# Tuning a minibinder against a clostridial DUF951 protein

The target is a DUF951 domain-containing protein from Clostridia, possibly just one domain of it: MGERLKYEVGDIVKLKKPHPCGSHEWKILRVGADFRLECTGCGHQVMMARPLVEKSTRGLRKPEEIPENGPQKLGK

The starting design is a 76-residue minibinder: SRAELYREFFERFPEAVERIAARNRGPELRELARRALREGSERLFREAFWEFWVMLDGEEDELPEEARELAKELEQ

Predicted starting complex, target first:
Amino acid sequence: MGERLKYEVGDIVKLKKPHPCGSHEWKILRVGADFRLECTGCGHQVMMARPLVEKSTRGLRKPEEIPENGPQKLGK
Amino acid sequence: SRAELYREFFERFPEAVERIAARNRGPELRELARRALREGSERLFREAFWEFWVMLDGEEDELPEEARELAKELEQ
């Protein structure tokens, strides 16, 4: 069925084609047979069928990595 | 204007748009395109075209030549 990507709510998916605002990246708000995605550049939301999301995905990553000077959890 | 180009695309090639939307399970696209035509909103046209453009990836040969040429102009 294509690549086996594990989409999770909160993940950032990078789509092949940029949204009109210029951003390629979308926060996943819902996973299932249909996805709800929110553009990180402008906040617009769309619904996409899972096969279209899978066809269009060019990257998938966890939401914002912990900043270098954010909460430091060494020994905490 | 770009609003006129979007209107021309969705008015002249509705059957091709509907075929591609159906193949990619894009119910929001049909509703959004219909709303864009009814309201004459460039913003709605742009969003509808973007959804179509995402679906079109790898299916460009499904469009009549005139539709492909107009879609290419709208990609800018």

The target's site includes a loop running from Lys16 to Pro20 and a helix bearing Leu52, Lys55 and Ser56. Its strands contribute Trp26, Asp34, His44 and the nonpolar stretch from Val46 to Ala49. The binder meets this surface with its fourth helix and the loop that follows.

Every structure here is predicted, and every binding outcome is inferred from those structures rather than measured. Each step makes a mutation in the working design, meaning the best design so far, and compares the variant with it.

## 1. E47D

Does E47D bring about stronger predicted binding than that of the starting design?

Result: No, predicted binding weakens. Glu47, on the binder's fourth helix, lies against the target's His19 and His44 and hydrogen-bonds to both. Aspartate keeps the charge and the bond to His19 but loses the bond to His44. Being one carbon shorter, it probably cannot bridge the histidines.

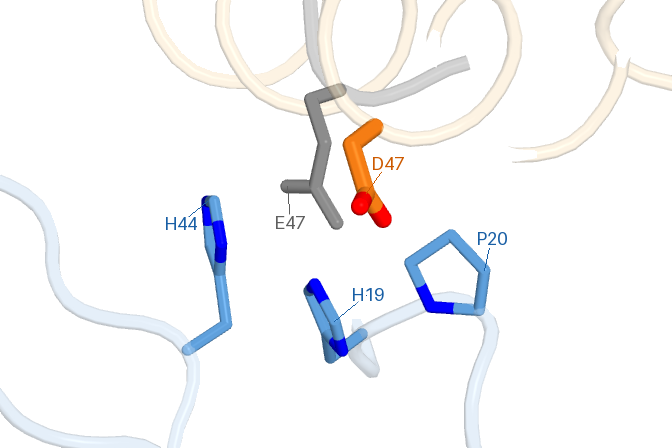
E47D beside target His19, Pro20 and His44, with the old side chain gray, the new one orange and target residues blue. These views use one predicted model apiece and draw its polar contacts as dashes; some don't hold up in repeat predictions, and the text doesn't count them.

## 2. E28Y

Would the E28Y variant outcompete the working design for the target?

Result: No, it is predicted to lose. Glu28, on the binder's third helix, only grazes the target's Val46 and Met47, and tyrosine finds no lasting contact at all. So small a change in contacts does not explain the decline.

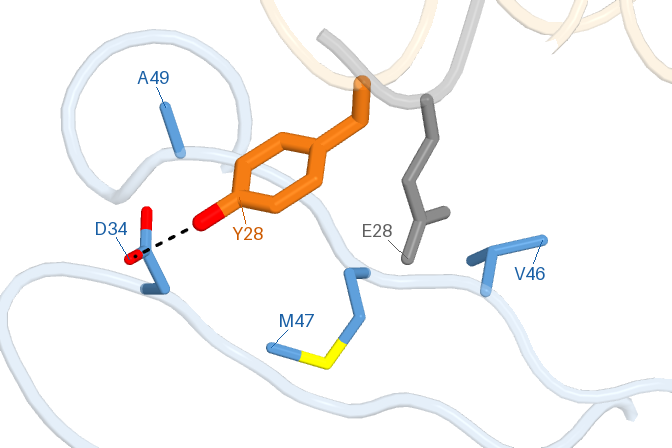
E28Y with target Asp34, Val46, Met47 and Ala49.

## 3. E47L

Is E47L favourable or unfavourable for predicted binding?

Result: Unfavourable. Leucine still rests against the target's His44, but a hydrocarbon side chain cannot replace glutamate's hydrogen bonds to the histidines. A new contact between binder Val54 and target Met48 apparently fails to compensate.

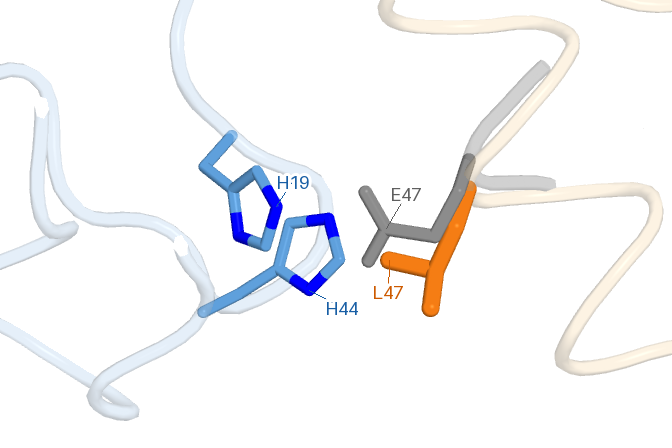
E47L with target His19 and His44.

## 4. D57Q

True or false: would D57Q cost the binder some of its binding?

Result: True, and the predicted loss is large. Asp57, in the loop after the binder's fourth helix, lies against target Lys16 and Lys17, forming a salt bridge with Lys16 and a backbone hydrogen bond with Lys55. The glutamine variant cannot be placed reliably on the target, which suggests that negative charge matters among these lysines.

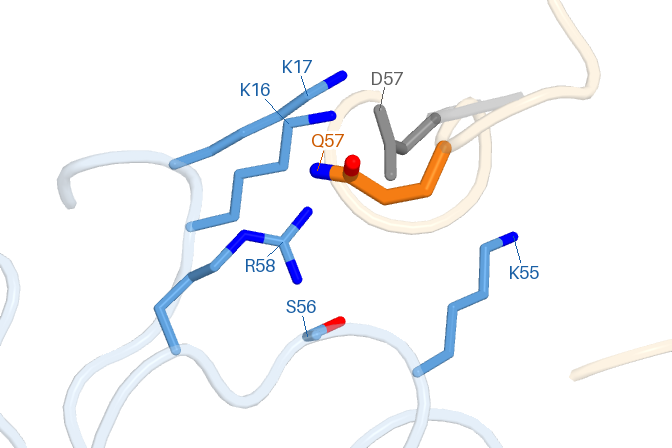
D57Q laid onto the earlier design's pose, with target Lys16, Lys17, Lys55 and Arg58.

## 5. D57Y

Would you expect D57Y to loosen the binder's hold on the target?

Result: Yes, the modelled hold loosens greatly. Again, no dependable bound arrangement emerges. Tyrosine removes the charge that pairs with target Lys16, and its ring may be hard to fit where a small aspartate sits.

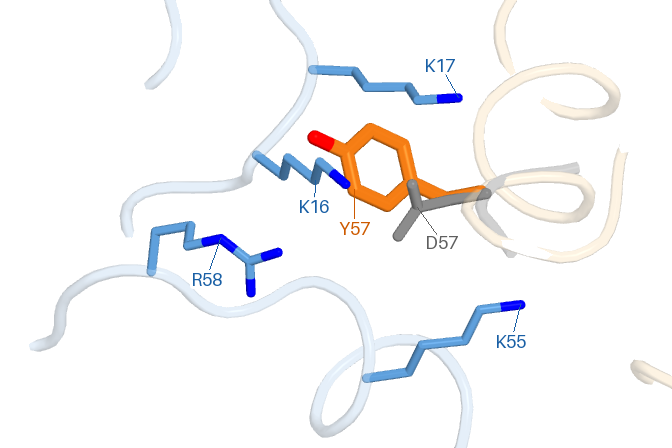
D57Y overlaid on the earlier design's pose, with target Lys16, Lys17, Lys55 and Arg58.

## 6. E59M

Is binding lost with E59M?

Result: Yes, predicted binding declines sharply. Glu59, in the same binder loop, forms a salt bridge with the target's Lys55. Uncharged methionine cannot do this, and the variant's position on the target becomes uncertain. Charge pairing seems to help locate the loop.

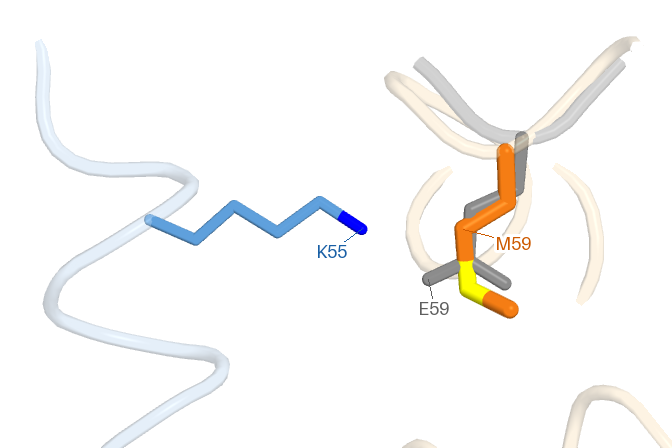
E59M laid onto the earlier design's pose, with target Lys55.

## 7. R46W

Does R46W give stronger binding than the working design has?

Result: No, computed binding is far weaker. Arg46, on the binder's fourth helix, leans on the target's Pro20. Tryptophan often stacks well on proline, yet this variant yields no trustworthy complex. The rigid ring or the lost charge could be responsible, and the contacts cannot tell us which.

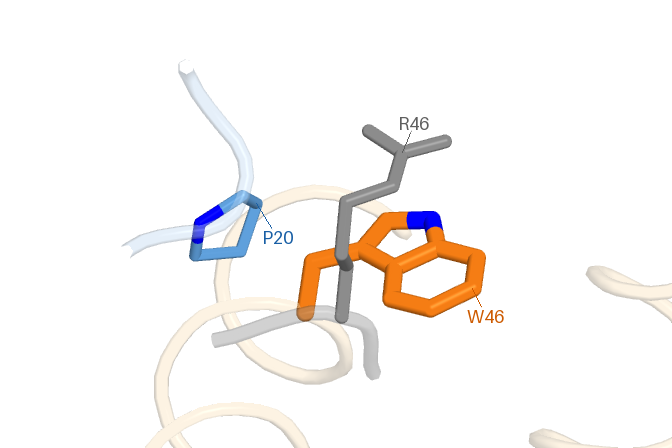
R46W overlaid on the earlier design's pose, with target Pro20.

## 8. E51Y

Would the E51Y variant outcompete the working design?

Result: Yes, it is predicted to win. Glu51, on the binder's fourth helix, scarcely reaches target Val46. Tyrosine settles against Val46 and Met48 and hydrogen-bonds to the backbone of Met47. A ring tipped with a hydroxyl plausibly suits a strand offering both greasy side chains and an available backbone.

The gain comes even though binder Trp50 stops packing against target Leu15, Pro18 and Met48. E51Y becomes the first mutation carried forward.

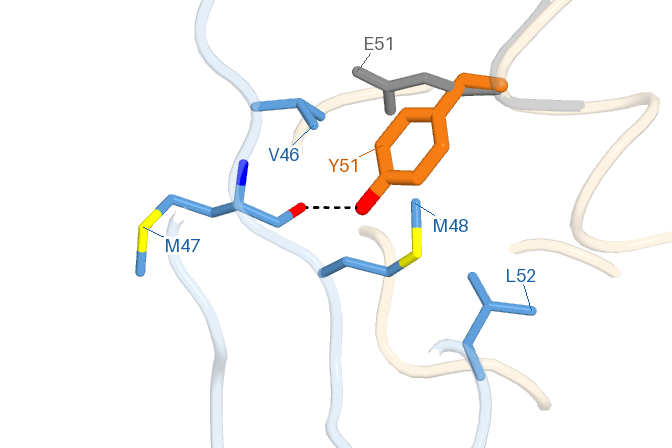
E51Y with target Val46, Met47, Met48 and Leu52.

## 9. E47D

With Tyr51 now in the binder, is E47D favourable or unfavourable?

Result: Unfavourable for predicted binding. Aspartate retains the hydrogen bond to target His19 but no longer touches His44. The tyrosine one helical turn away does not appear to relieve the need for glutamate's reach.

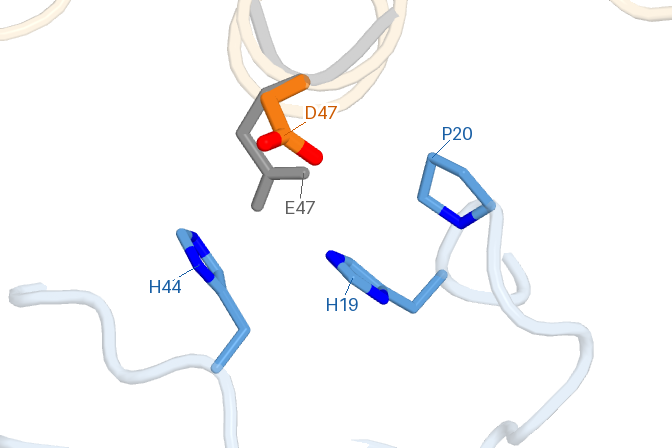
E47D with target His19, Pro20 and His44.

## 10. E28W

True or false: would E28W cost the binder some binding?

Result: False; predicted binding stays about the same. Tryptophan turns a glancing touch on target Met47 into real packing, and binder Asn24 gains a hydrogen bond to target Lys55. However, binder Tyr51 loses contact with target Val46. These changes may cancel, and the working design keeps Glu28.

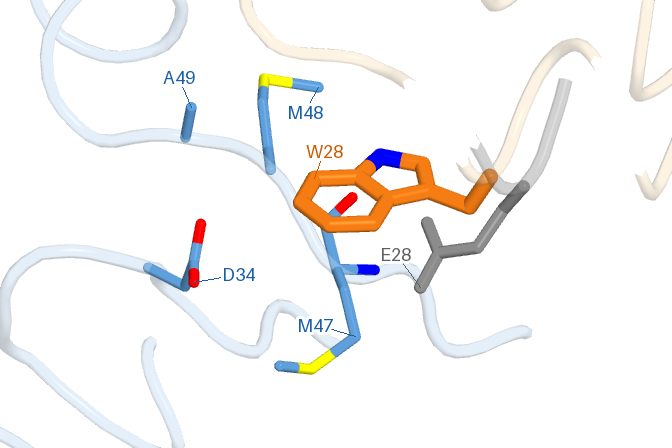
E28W with target Asp34, Met47, Met48 and Ala49.

## 11. M55S

Would you expect M55S to loosen the binder's hold?

Result: Yes, the predicted hold is much looser. Met55, on the binder's fourth helix, presses against target Leu52 and makes a backbone hydrogen bond to Lys55. Small, polar serine hardly reaches Leu52, and that bond disappears. Losing this hydrophobic support probably outweighs a new salt bridge between binder Arg25 and target Asp34.

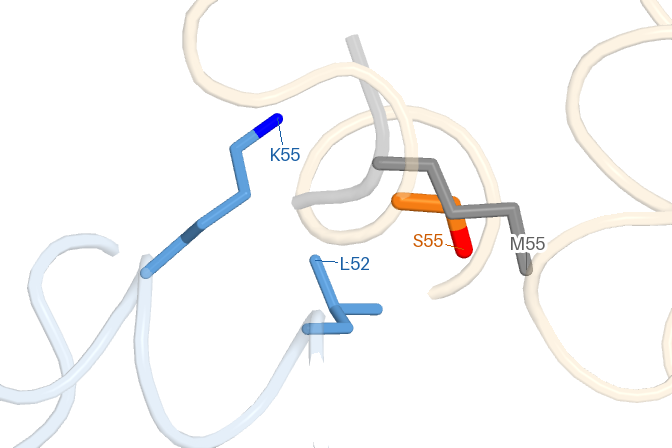
M55S with target Leu52 and Lys55.

## 12. W53M

Is binding lost with W53M?

Result: No, the prediction is a gain. At this position on the binder's fourth helix, both tryptophan and methionine lie against target Lys17. The differences appear elsewhere, as salt bridges from binder Arg25 to target Asp34 and from Glu75, on the binder's fifth helix, to target Lys17.

Slim, flexible methionine may cover the lysine's carbon chain while leaving its charged tip accessible. W53M joins E51Y in the working design.

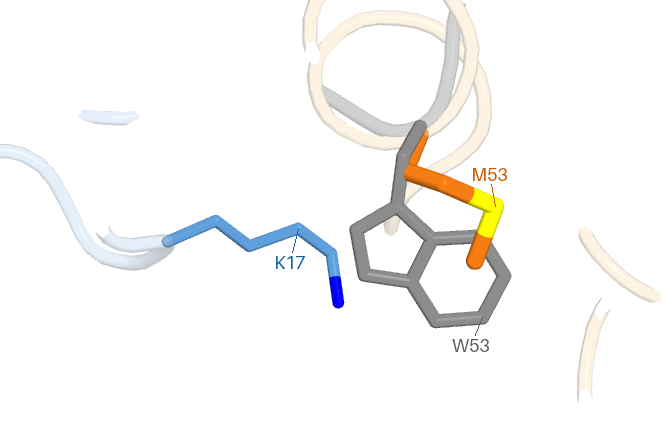
W53M with target Lys17.

## 13. E47S

Does E47S bring about stronger binding than that of the working design?

Result: No, modelled binding weakens. Serine merely brushes target His19 and bonds to neither histidine. Together with the aspartate and leucine variants, this suggests that binder position 47 needs both length and a hydrogen-bonding tip.

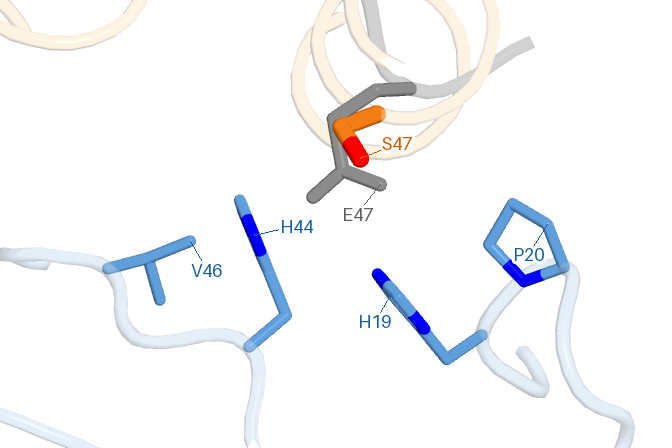
E47S with target His19, Pro20, His44 and Val46.

## 14. W50S

Would the W50S variant outcompete the working design for the target?

Result: No, it is expected to lose by a wide margin. Trp50, on the binder's fourth helix, nestles among target His19, Pro20, Trp26 and Val46 and hydrogen-bonds to the backbone of Pro18. With serine, no convincing placement is found, probably because the ring that anchors the helix is gone.

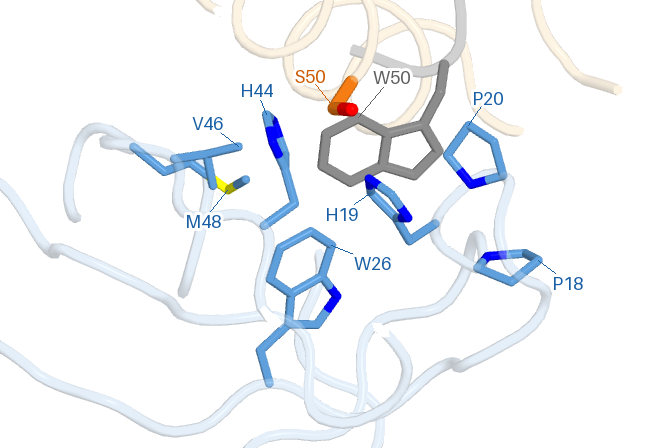
W50S with target Pro18, His19, Pro20, Trp26 and Val46.

## 15. R25L

Is R25L favourable or unfavourable for computed binding?

Result: Unfavourable. Arg25, in a binder loop, pairs with target Asp34 and touches Ala49. Leucine spreads across target Met47, Met48 and Ala49 but gives up the salt bridge. Here the charge pair seems to be worth more than the added nonpolar contact.

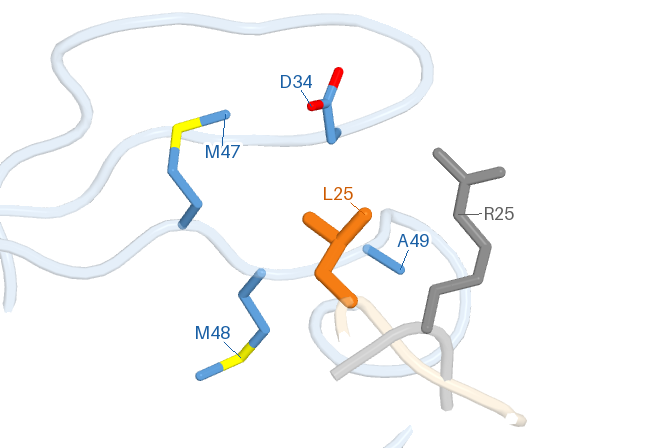
R25L with target Asp34, Met47, Met48 and Ala49.

## 16. M53F

True or false: would M53F cost the binder some of its binding?

Result: True, predicted binding falls steeply. Phenylalanine still meets target Lys17, and the only contact lost is between binder Arg25 and target Ala49, which hardly explains so large a drop. Since tryptophan also trails methionine here, flexibility may suit this position better than an aromatic ring.

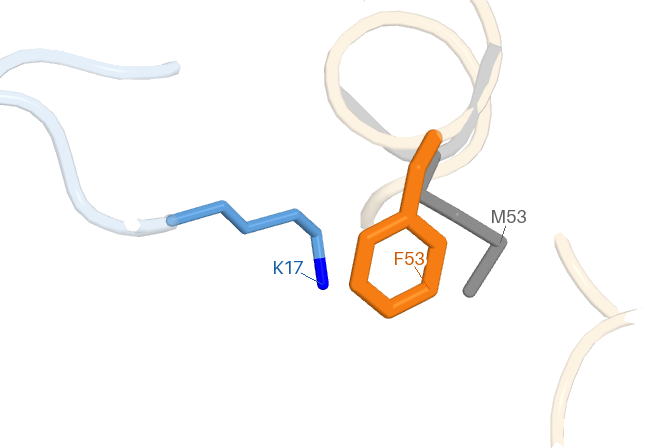
M53F with target Lys17.

## 17. W50F

Would you expect W50F to loosen the binder's hold?

Result: Yes, the computed hold loosens. Phenylalanine lies along the target loop from Lys17 to Pro20 and against Trp26, but lacks the ring NH that bonds to the Pro18 backbone. Contact with target Val46 goes too, as does binder Arg25's contact with Ala49. Aromatic bulk appears to do only part of tryptophan's job, though more than serine manages.

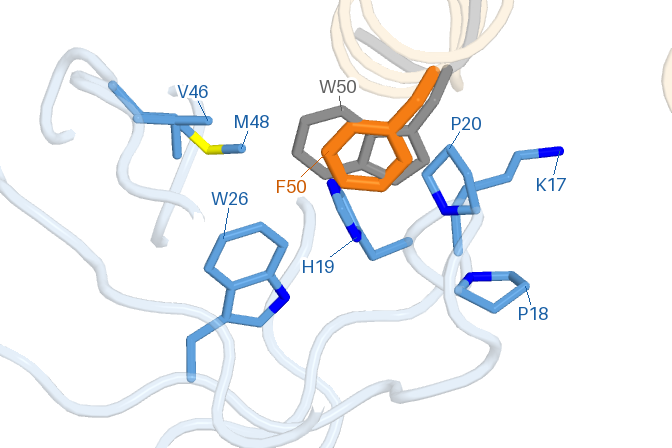
W50F with target Lys17, Pro18, His19, Pro20, Trp26 and Val46.

## 18. M55I

Is binding lost with M55I?

Result: No, predicted binding is gained. Isoleucine preserves the packing against target Leu52 and the backbone hydrogen bond to Lys55. Meanwhile binder Val54 picks up target Lys17, and binder Arg25 shifts from target Ala49 to Met47.

The compact, branched side chain may provide the hydrophobic support that serine lacks while seating the helix better than methionine, although its own contacts do not show this. M55I is carried forward.

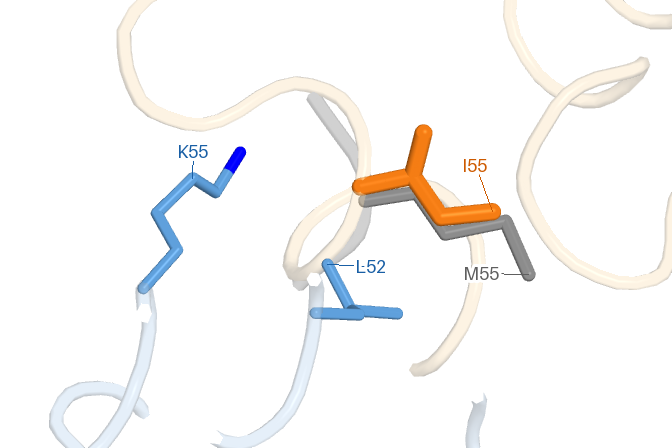
M55I with target Leu52 and Lys55.

## 19. D57E

Does D57E give stronger binding than the working design has?

Result: No, predicted binding weakens greatly. Glutamate still touches target Lys16 and keeps the backbone bond to Lys55, but its salt bridge moves from Lys16 to Arg58 and it leaves Lys17. Binder Val54 gains contact with target Met48 without rescuing the design. Charge alone is evidently insufficient, and aspartate's shorter reach probably puts it in a better place.

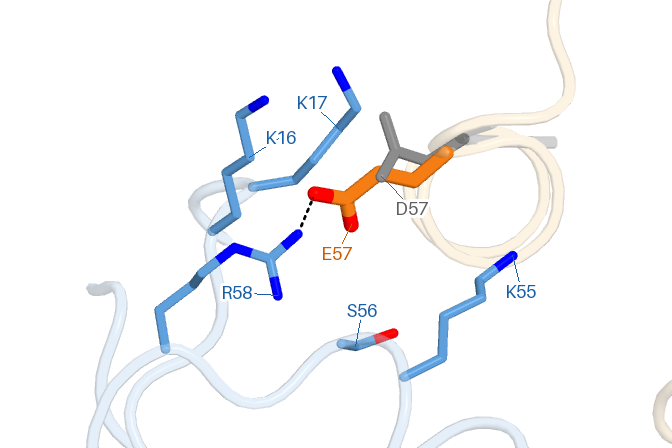
D57E with target Lys16, Lys17, Lys55 and Arg58.

## What this target wants from a binder

The best design overall carries E51Y/W53M/M55I and is predicted to bind far better than the start, with a confidently modelled interface.

Its sequence is: SRAELYREFFERFPEAVERIAARNRGPELRELARRALREGSERLFREAFWYFMVILDGEEDELPEEARELAKELEQ

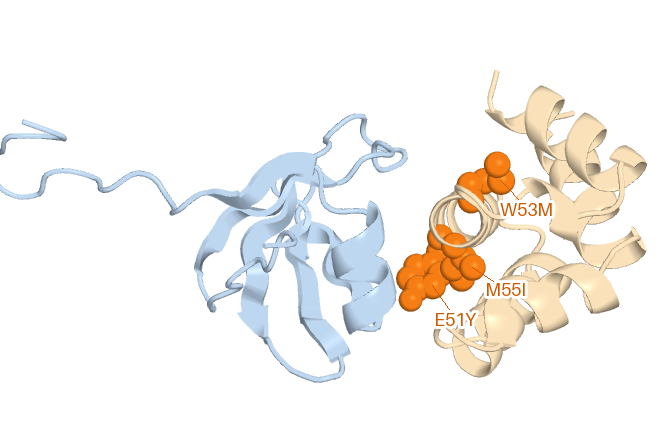
The whole final complex, with the target pale blue, the binder pale orange and side chains that differ from the start as orange spheres.

The predictions favour an interface built on the binder's fourth helix, with side chains that combine packing and hydrogen bonding. Trp50 fits against the target loop and bonds to the Pro18 backbone, Tyr51 covers target Met48 and bonds to the Met47 backbone, and Glu47 spans target His19 and His44. Further along the helix, they favour flexible methionine at position 53 against target Lys17 and branched, hydrophobic isoleucine at 55 against target Leu52.

Around this centre, they favour well-placed charges: binder Asp57 with target Lys16, and binder Arg25 with target Asp34. Binder Glu75 also pairs with target Lys17, though no mutation tests it. The binder's Arg46 and Glu59 look worth keeping, but each is replaced only once, and Glu59 is not among the final contacts.

The predictions disfavour shortening Glu47 or making it nonpolar, shrinking Trp50, and placing an aromatic ring at 46 or 53 or serine at 55. Rings at position 28 bring no benefit. They also argue against neutralising positions 25, 57 or 59, and against lengthening Asp57 even when its charge is kept.